The target is a GlcG/HbpS family heme-binding protein from Propionibacterium acidifaciens, and the binder is a 64-residue miniprotein.

Target sequence: GRGAQHCGGELLGAGGRVGGDSGDPRPAAAGSAGPSDPHELPRYDLAALRTMAAAAQERAAELGVPCVFAGVDAGGNLVLLERMAGSLLGSLDLAQGKAFTAAAFKRPTADLGDASGPGGELHGIQNSNGGRVVVFGGGLPVLVDGELVGGIGVSGGTVDQDVSIVTHALAAARKEHRS

Starting binder: MTKKEKFREIFEKALKESKGEFFNMKVKTLKGETMSFKPFKKPVEEHPEFFAEYLFQLYEIANQ

The two are predicted to dock like this:
Amino acid sequence: GRGAQHCGGELLGAGGRVGGDSGDPRPAAAGSAGPSDPHELPRYDLAALRTMAAAAQERAAELGVPCVFAGVDAGGNLVLLERMAGSLLGSLDLAQGKAFTAAAFKRPTADLGDASGPGGELHGIQNSNGGRVVVFGGGLPVLVDGELVGGIGVSGGTVDQDVSIVTHALAAARKEHRS
Amino acid sequence: MTKKEKFREIFEKALKESKGEFFNMKVKTLKGETMSFKPFKKPVEEHPEFFAEYLFQLYEIANQ
């Protein structure tokens, strides 16, 4: 692809250039997308997912609802699954399904809800993909430079609470250092 | 005005006008489908540049 825009992109300017020489030397470039670039979302890897999971768990604790957080890669393969004590057994599968669905369809799972209802164009979609499709809120695609790199999902509270938690988690994936 | 600039105006209007706990924004894709973006508003208010770019990228993907 061409110059993709990513969900962690700097709206203040093109990623990875402003102030790059003033006290921000690029560390060793092994692995490429290092945290040395203050404008860009860090690479989507296990560390990024742990950061997002921690934010999800913090928000869940604030709401008084234990949750399950799931992160998948671009192929929908599980990378991280973290269950808070006391979370519902059913949330294990739902969090994974929300993460899978967001990645597989490149859309928030809340957005699929309208299309998948009775009379909707995608009615029945939840029966596809081995039953892994979840069509209610709590799942978000993760993008880097406009390219899908994975998905995250949260389950444990009401749908509105799950959306609150997963939105906070996504926000935590933006740059982690002070800019 | 570019597509991105028009999207940004819709985003800023939605942020100002949303009531309650959710940011609510609807846009129509170039294919004629309506997309609804309803993230929790507080993170959007705290990081509006990040979410504006994120939602625009999702909109662009839907237009492909």

The site spans a target helix running from D160 to K175, a strand bearing L140, P141 and L143, and nearby residues including R59, R107 and D111. All structures and binding effects here are computed, not measured, and may be mistaken. Each candidate is built on the running best and compared with it.

Q: Binder residues K4 and R8, in helix 1, have no steady target contact. Would K4L with R8L make the binder better?

A: Probably not; it looks worse. Neither leucine reaches the target, the pose shifts, and binder Q57 loses its hydrogen bond to target G146. Any effect is presumably indirect.

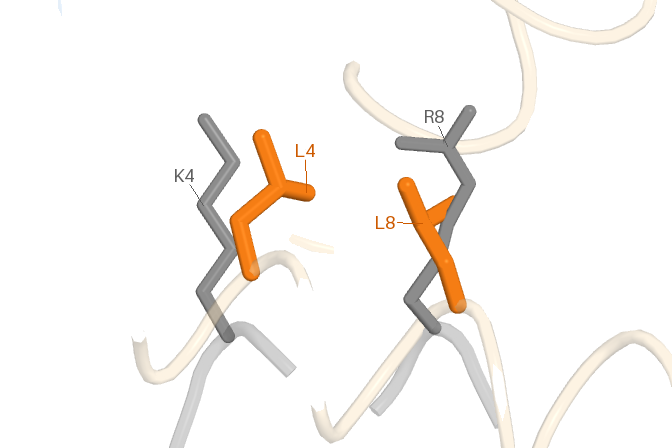
K4L and R8L, with no target residue nearby; close-ups show old side chains in gray, new in orange and target residues in blue. Throughout, dashed lines are the polar contacts of just the one model drawn; the description keeps to bonds found in a majority of the models.

Q: P43 in helix 2 rests on target T167 and H168, while loop residue H47 grazes target A171. How do P43D and H47E affect the thermodynamic favourability of binding?

A: It is predicted to go up, making this the running best. In a shifted pose, D43 forms a salt bridge with target R59 and a hydrogen bond to S164, while E47 pairs with target R174. The added polar contacts may help, but neither change can be credited alone.

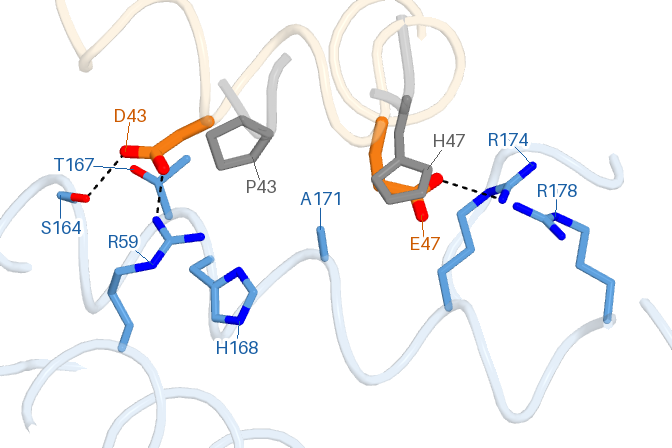
P43D and H47E with target R59, S164, T167 and R174.

Q: F22 in strand 1 lies against target D160. Could you give me your verdict on F22L: a help, a hindrance, or neither?

A: A predicted hindrance. Leucine hardly reaches D160, and the pose moves. A broad aromatic ring probably covers this surface better.

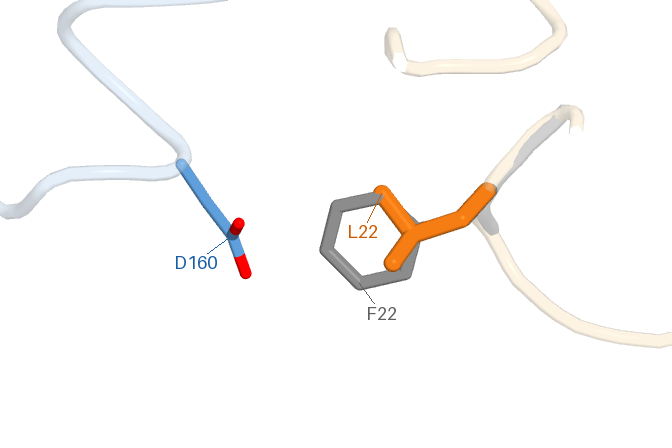
F22L beside target D160.

Q: F50 in helix 3 contacts target E40, L41, L170, A171 and R174. My supervisor asked me to check: is the F50A version a better binder than the running best?

A: No, it is predicted to be far poorer. Alanine touches only target H39 and R174, the pose shifts, and binder E47 loses its salt bridge. Removing the ring likely leaves a hydrophobic patch unfilled.

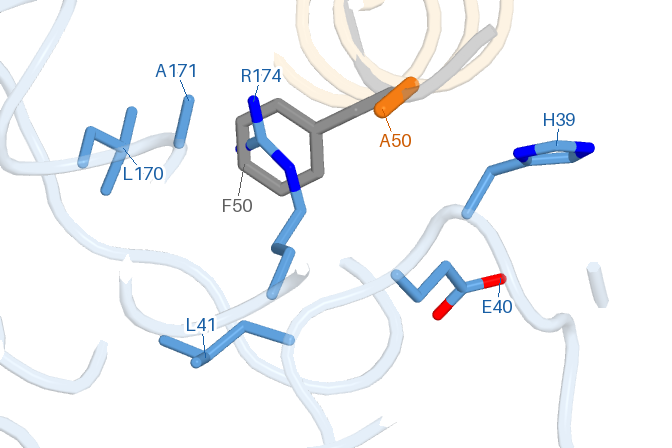
F50A among target H39, E40, L41, L170, A171 and R174.

Q: S36 in strand 2 hydrogen-bonds to target D111 through both backbone and side chain. Q57 in helix 3 bonds to target E40 and touches G146. Would S36E with Q57N improve the binder?

A: Probably not; it looks unchanged. The pose shifts, but E36 keeps the backbone bond and N57 still touches G146. The lost bonds seem dispensable, or are offset by new packing from binder M35 and F37.

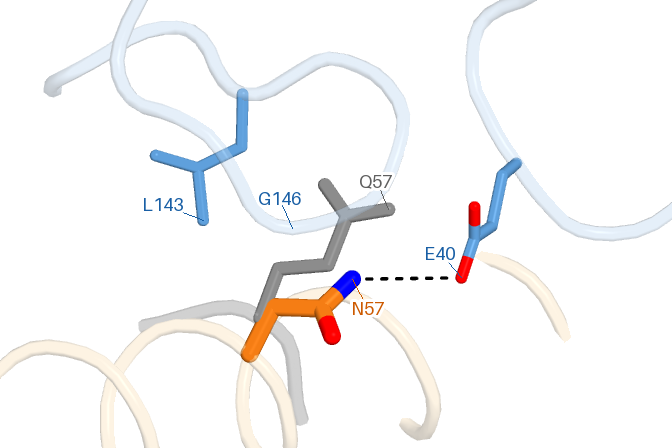
Q57N near target E40, L143 and G146.

Q: P39 in strand 2 only brushes target V163 and T167. What does P39L do to the favourability of binding?

A: It rises in the prediction, and L39 joins the running best. Leucine packs against target L140 and T167, probably filling hydrophobic space that proline leaves open. Elsewhere, contacts rearrange, and binder E33 gains a salt bridge with target R107.

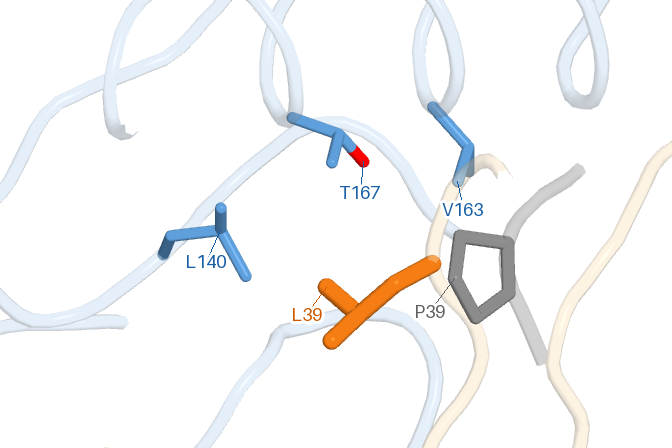
P39L with target L140, V163 and T167.

Q: L39 sits on target L140 and T167. Its neighbour F40 contacts target R59, S164 and T167, with a backbone hydrogen bond to T167. Are L39F and F40S together a help, a hindrance, or neither?

A: Neither, really, as modelled. The pose shifts, yet F39 covers the same residues, and S40 loses R59 but keeps the backbone bond, which needs no particular side chain.

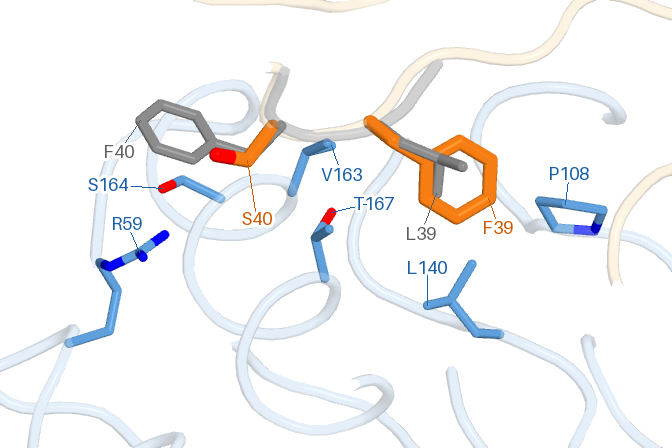
L39F and F40S near target R59, L140, S164 and T167.

Q: E49 in helix 3 makes no lasting target contact. Could you check whether the E49K version beats the running best?

A: No, they are predicted to be on par. The pose moves, but lysine finds no steady partner either, which may be why the charge reversal matters little.

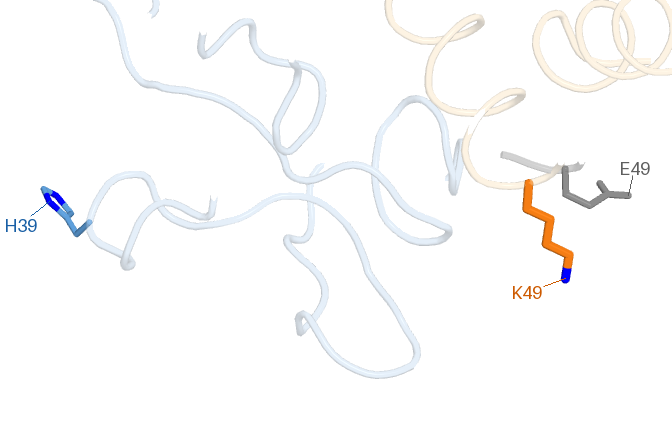
E49K near target H39.

Q: Binder F40 lies against target R59, S164 and T167. Would F40S alone make the binder better?

A: Probably not; it looks much the same. Serine retains contact with S164 and the backbone bond to T167. This single change suggests that the ring contributes little.

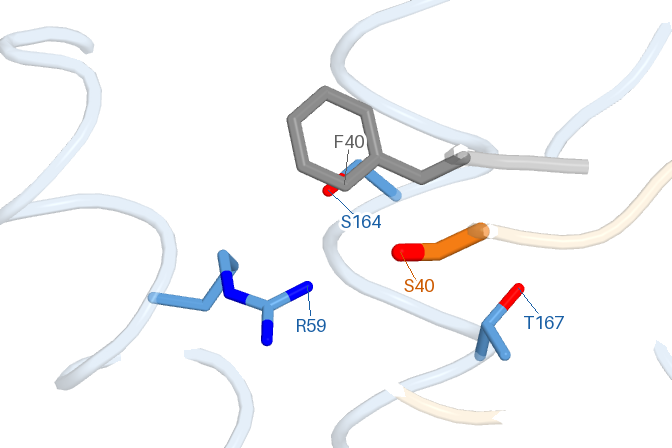
F40S with target R59, S164 and T167.

Q: L39 contacts target L140 and T167, and E47 now only skims target R174 and K175. How does binding respond to L39F with E47D?

A: It is predicted to be essentially unaffected. F39 keeps leucine's contacts, and D47 forms a salt bridge with R174 without an evident net gain. Position 39 seems to accept either large hydrophobic residue.

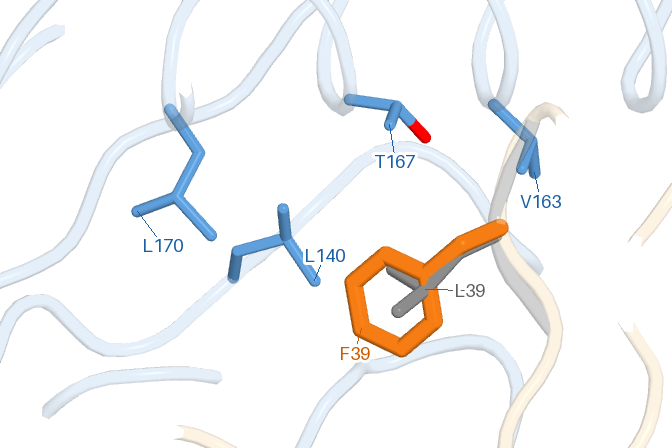
L39F among target L140, V163, T167 and L170.

Q: D43 pairs with target R59, packs on T167 and hydrogen-bonds to H168, while E47 brushes target R174 and K175. What is your verdict on D43T with E47H?

A: Neither help nor hindrance is expected. T43 keeps only the T167 contact, while H47 packs and hydrogen-bonds with R174. A loss may offset a gain, or the acids may matter less in this version than their earlier salt bridges suggest.

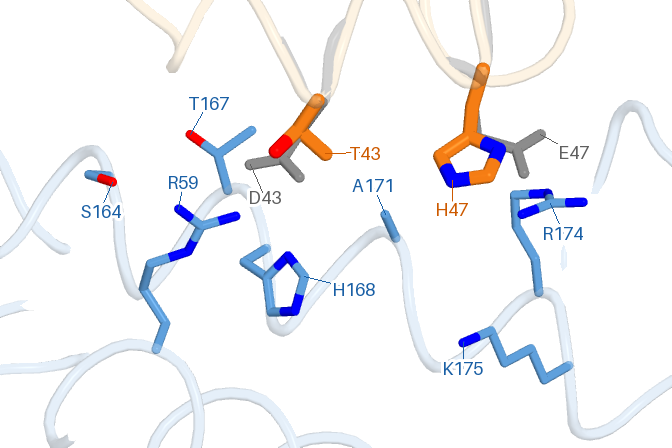
D43T and E47H near target R59, T167, H168 and R174.

Q: F22 now touches target D160 and V163, and E33 in strand 2 pairs with target R107. I would be grateful for a check: is the F22Y, E33S version a better binder?

A: No, the two come out level in the prediction. Tyrosine preserves the ring's packing and adds a hydrogen bond to the D160 backbone, while S33 loses the salt bridge. The effects could be small or could cancel.

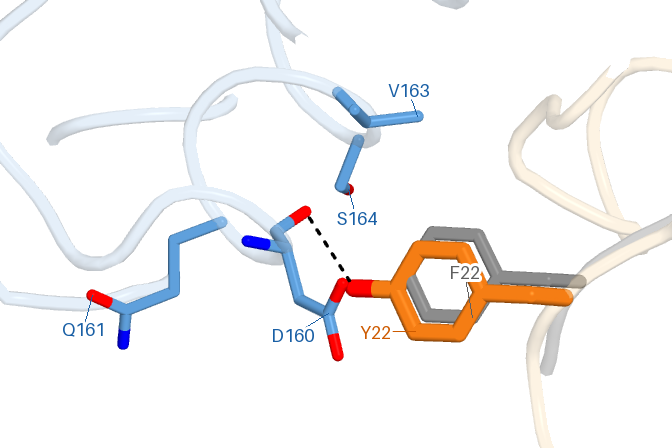
F22Y near target D160, Q161, V163 and S164.

Q: M35 in strand 2 grazes target D111. Y54 in helix 3 contacts target P141, L143 and L170 and hydrogen-bonds to the P141 backbone. Would M35E with Y54M improve the binder?

A: Probably not; it looks worse. In a shifted pose, M54 keeps only L170. E35 pairs with target R107 but sits near the negative D111, and binder E33 loses its own bridge. Lost tyrosine contacts and charge repulsion are both plausible causes.

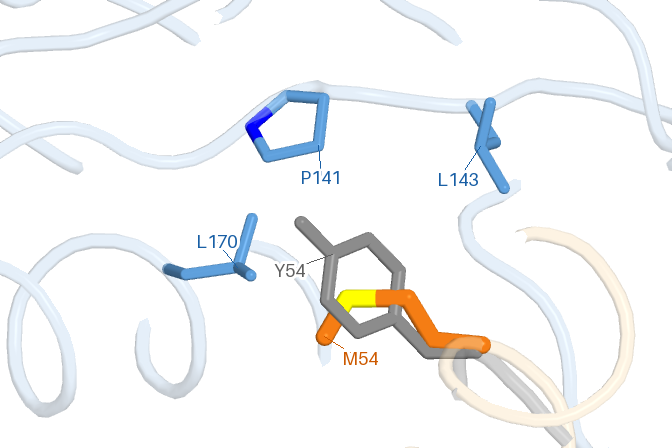
Y54M with target P141, L143 and L170.

Q: In helix 3, E53 has no steady partner, and L58 rests on target P108, P141 and L143. How do E53K and L58V affect the favourability of binding?

A: It stays about the same, as computed. The pose shifts and K53 forms salt bridges with target D37 and E40, while the shorter valine only skims its surroundings. Better charge pairing may balance poorer packing.

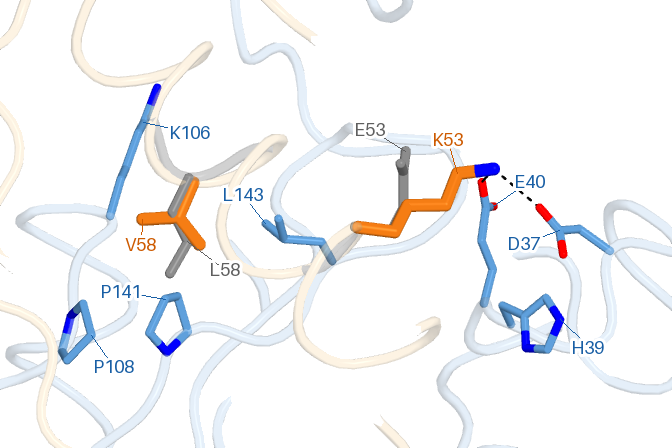
E53K and L58V near target D37, E40, P108, P141 and L143.

Q: Binder E49 lacks a steady contact with the target. Is E49L a help, a hindrance, or neither?

A: Neither, by prediction. Leucine reaches target H39, but this contact apparently adds little.

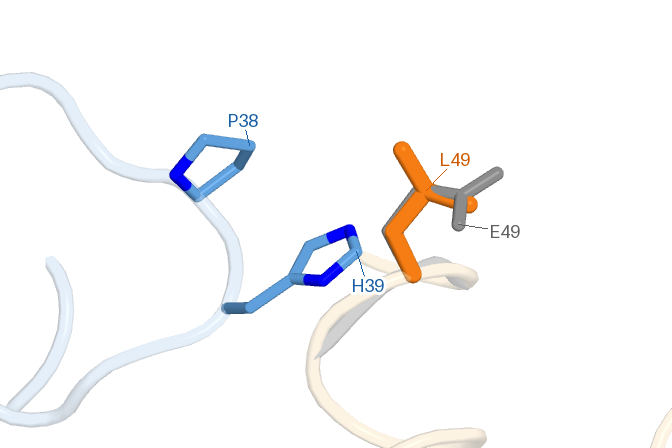
E49L beside target P38 and H39.

Q: F22 covers target D160 and V163, and D43 makes polar contacts with target R59 and H168. My supervisor would like to know: does the F22H, D43F version outdo the running best?

A: No, it is expected to bind less well. The smaller, more polar H22 loses V163. F43 packs against R59, T167 and H168 but cannot make aspartate's salt bridge or side-chain hydrogen bonds. Either change could be responsible.

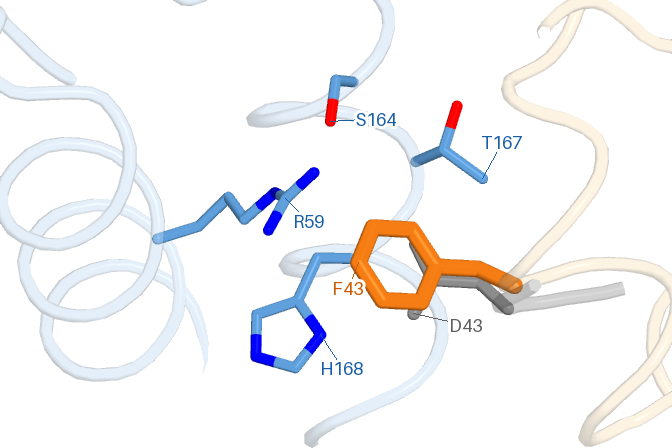
D43F among target R59, S164, T167 and H168.

Q: E33 pairs with target R107, and F51 in helix 3 lies on target T167 and A171. Would E33D with F51S make the binder better?

A: Probably not; it looks poorer. The pose shifts, S51 has no steady contact, and D33 leaves R107 and sits near the like-charged target E121. Lost ring packing is a likely cause, though repulsion may contribute.

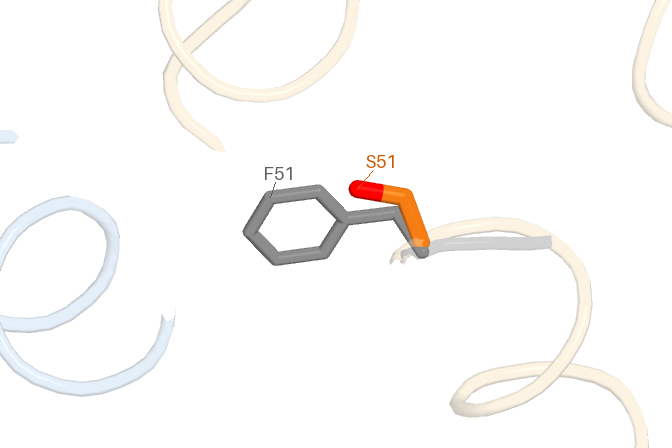
F51S, with no target residue close enough to draw.

The overall best carries P43D, H47E and P39L. It is predicted to bind far better than the start, with a confidently modelled interface.

Final binder: MTKKEKFREIFEKALKESKGEFFNMKVKTLKGETMSFKLFKKDVEEEPEFFAEYLFQLYEIANQ

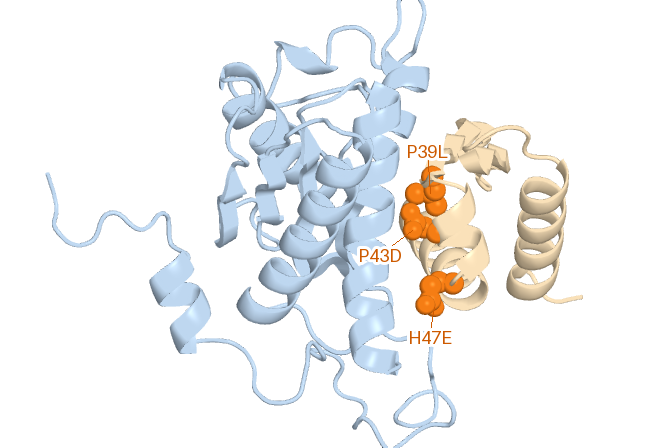
The final complex, with the target pale blue, the binder pale orange and changed side chains as orange spheres.

The predictions favor large hydrophobic side chains against the target's helix and strand. The clearest cases are binder F50 on target L170 and R174, leucine or phenylalanine at binder position 39 on target L140 and T167, and phenylalanine or perhaps tyrosine at position 22 on target D160 and V163. Binder F51 and Y54 also look worth keeping, though each is tested only alongside another change.

Around this core, the predictions favor the binder's D43 and E47 pair, near target R59 and R174, although threonine with histidine does about as well. Binder position 40 keeps its backbone bond to target T167 even as serine, and position 49 tolerates varied chemistry. They argue against shrinking the rings at 22, 50, 51 and 54 or putting leucines at both 4 and 8, and, more tentatively, against a bulky residue at 43 or acids facing target D111 or E121.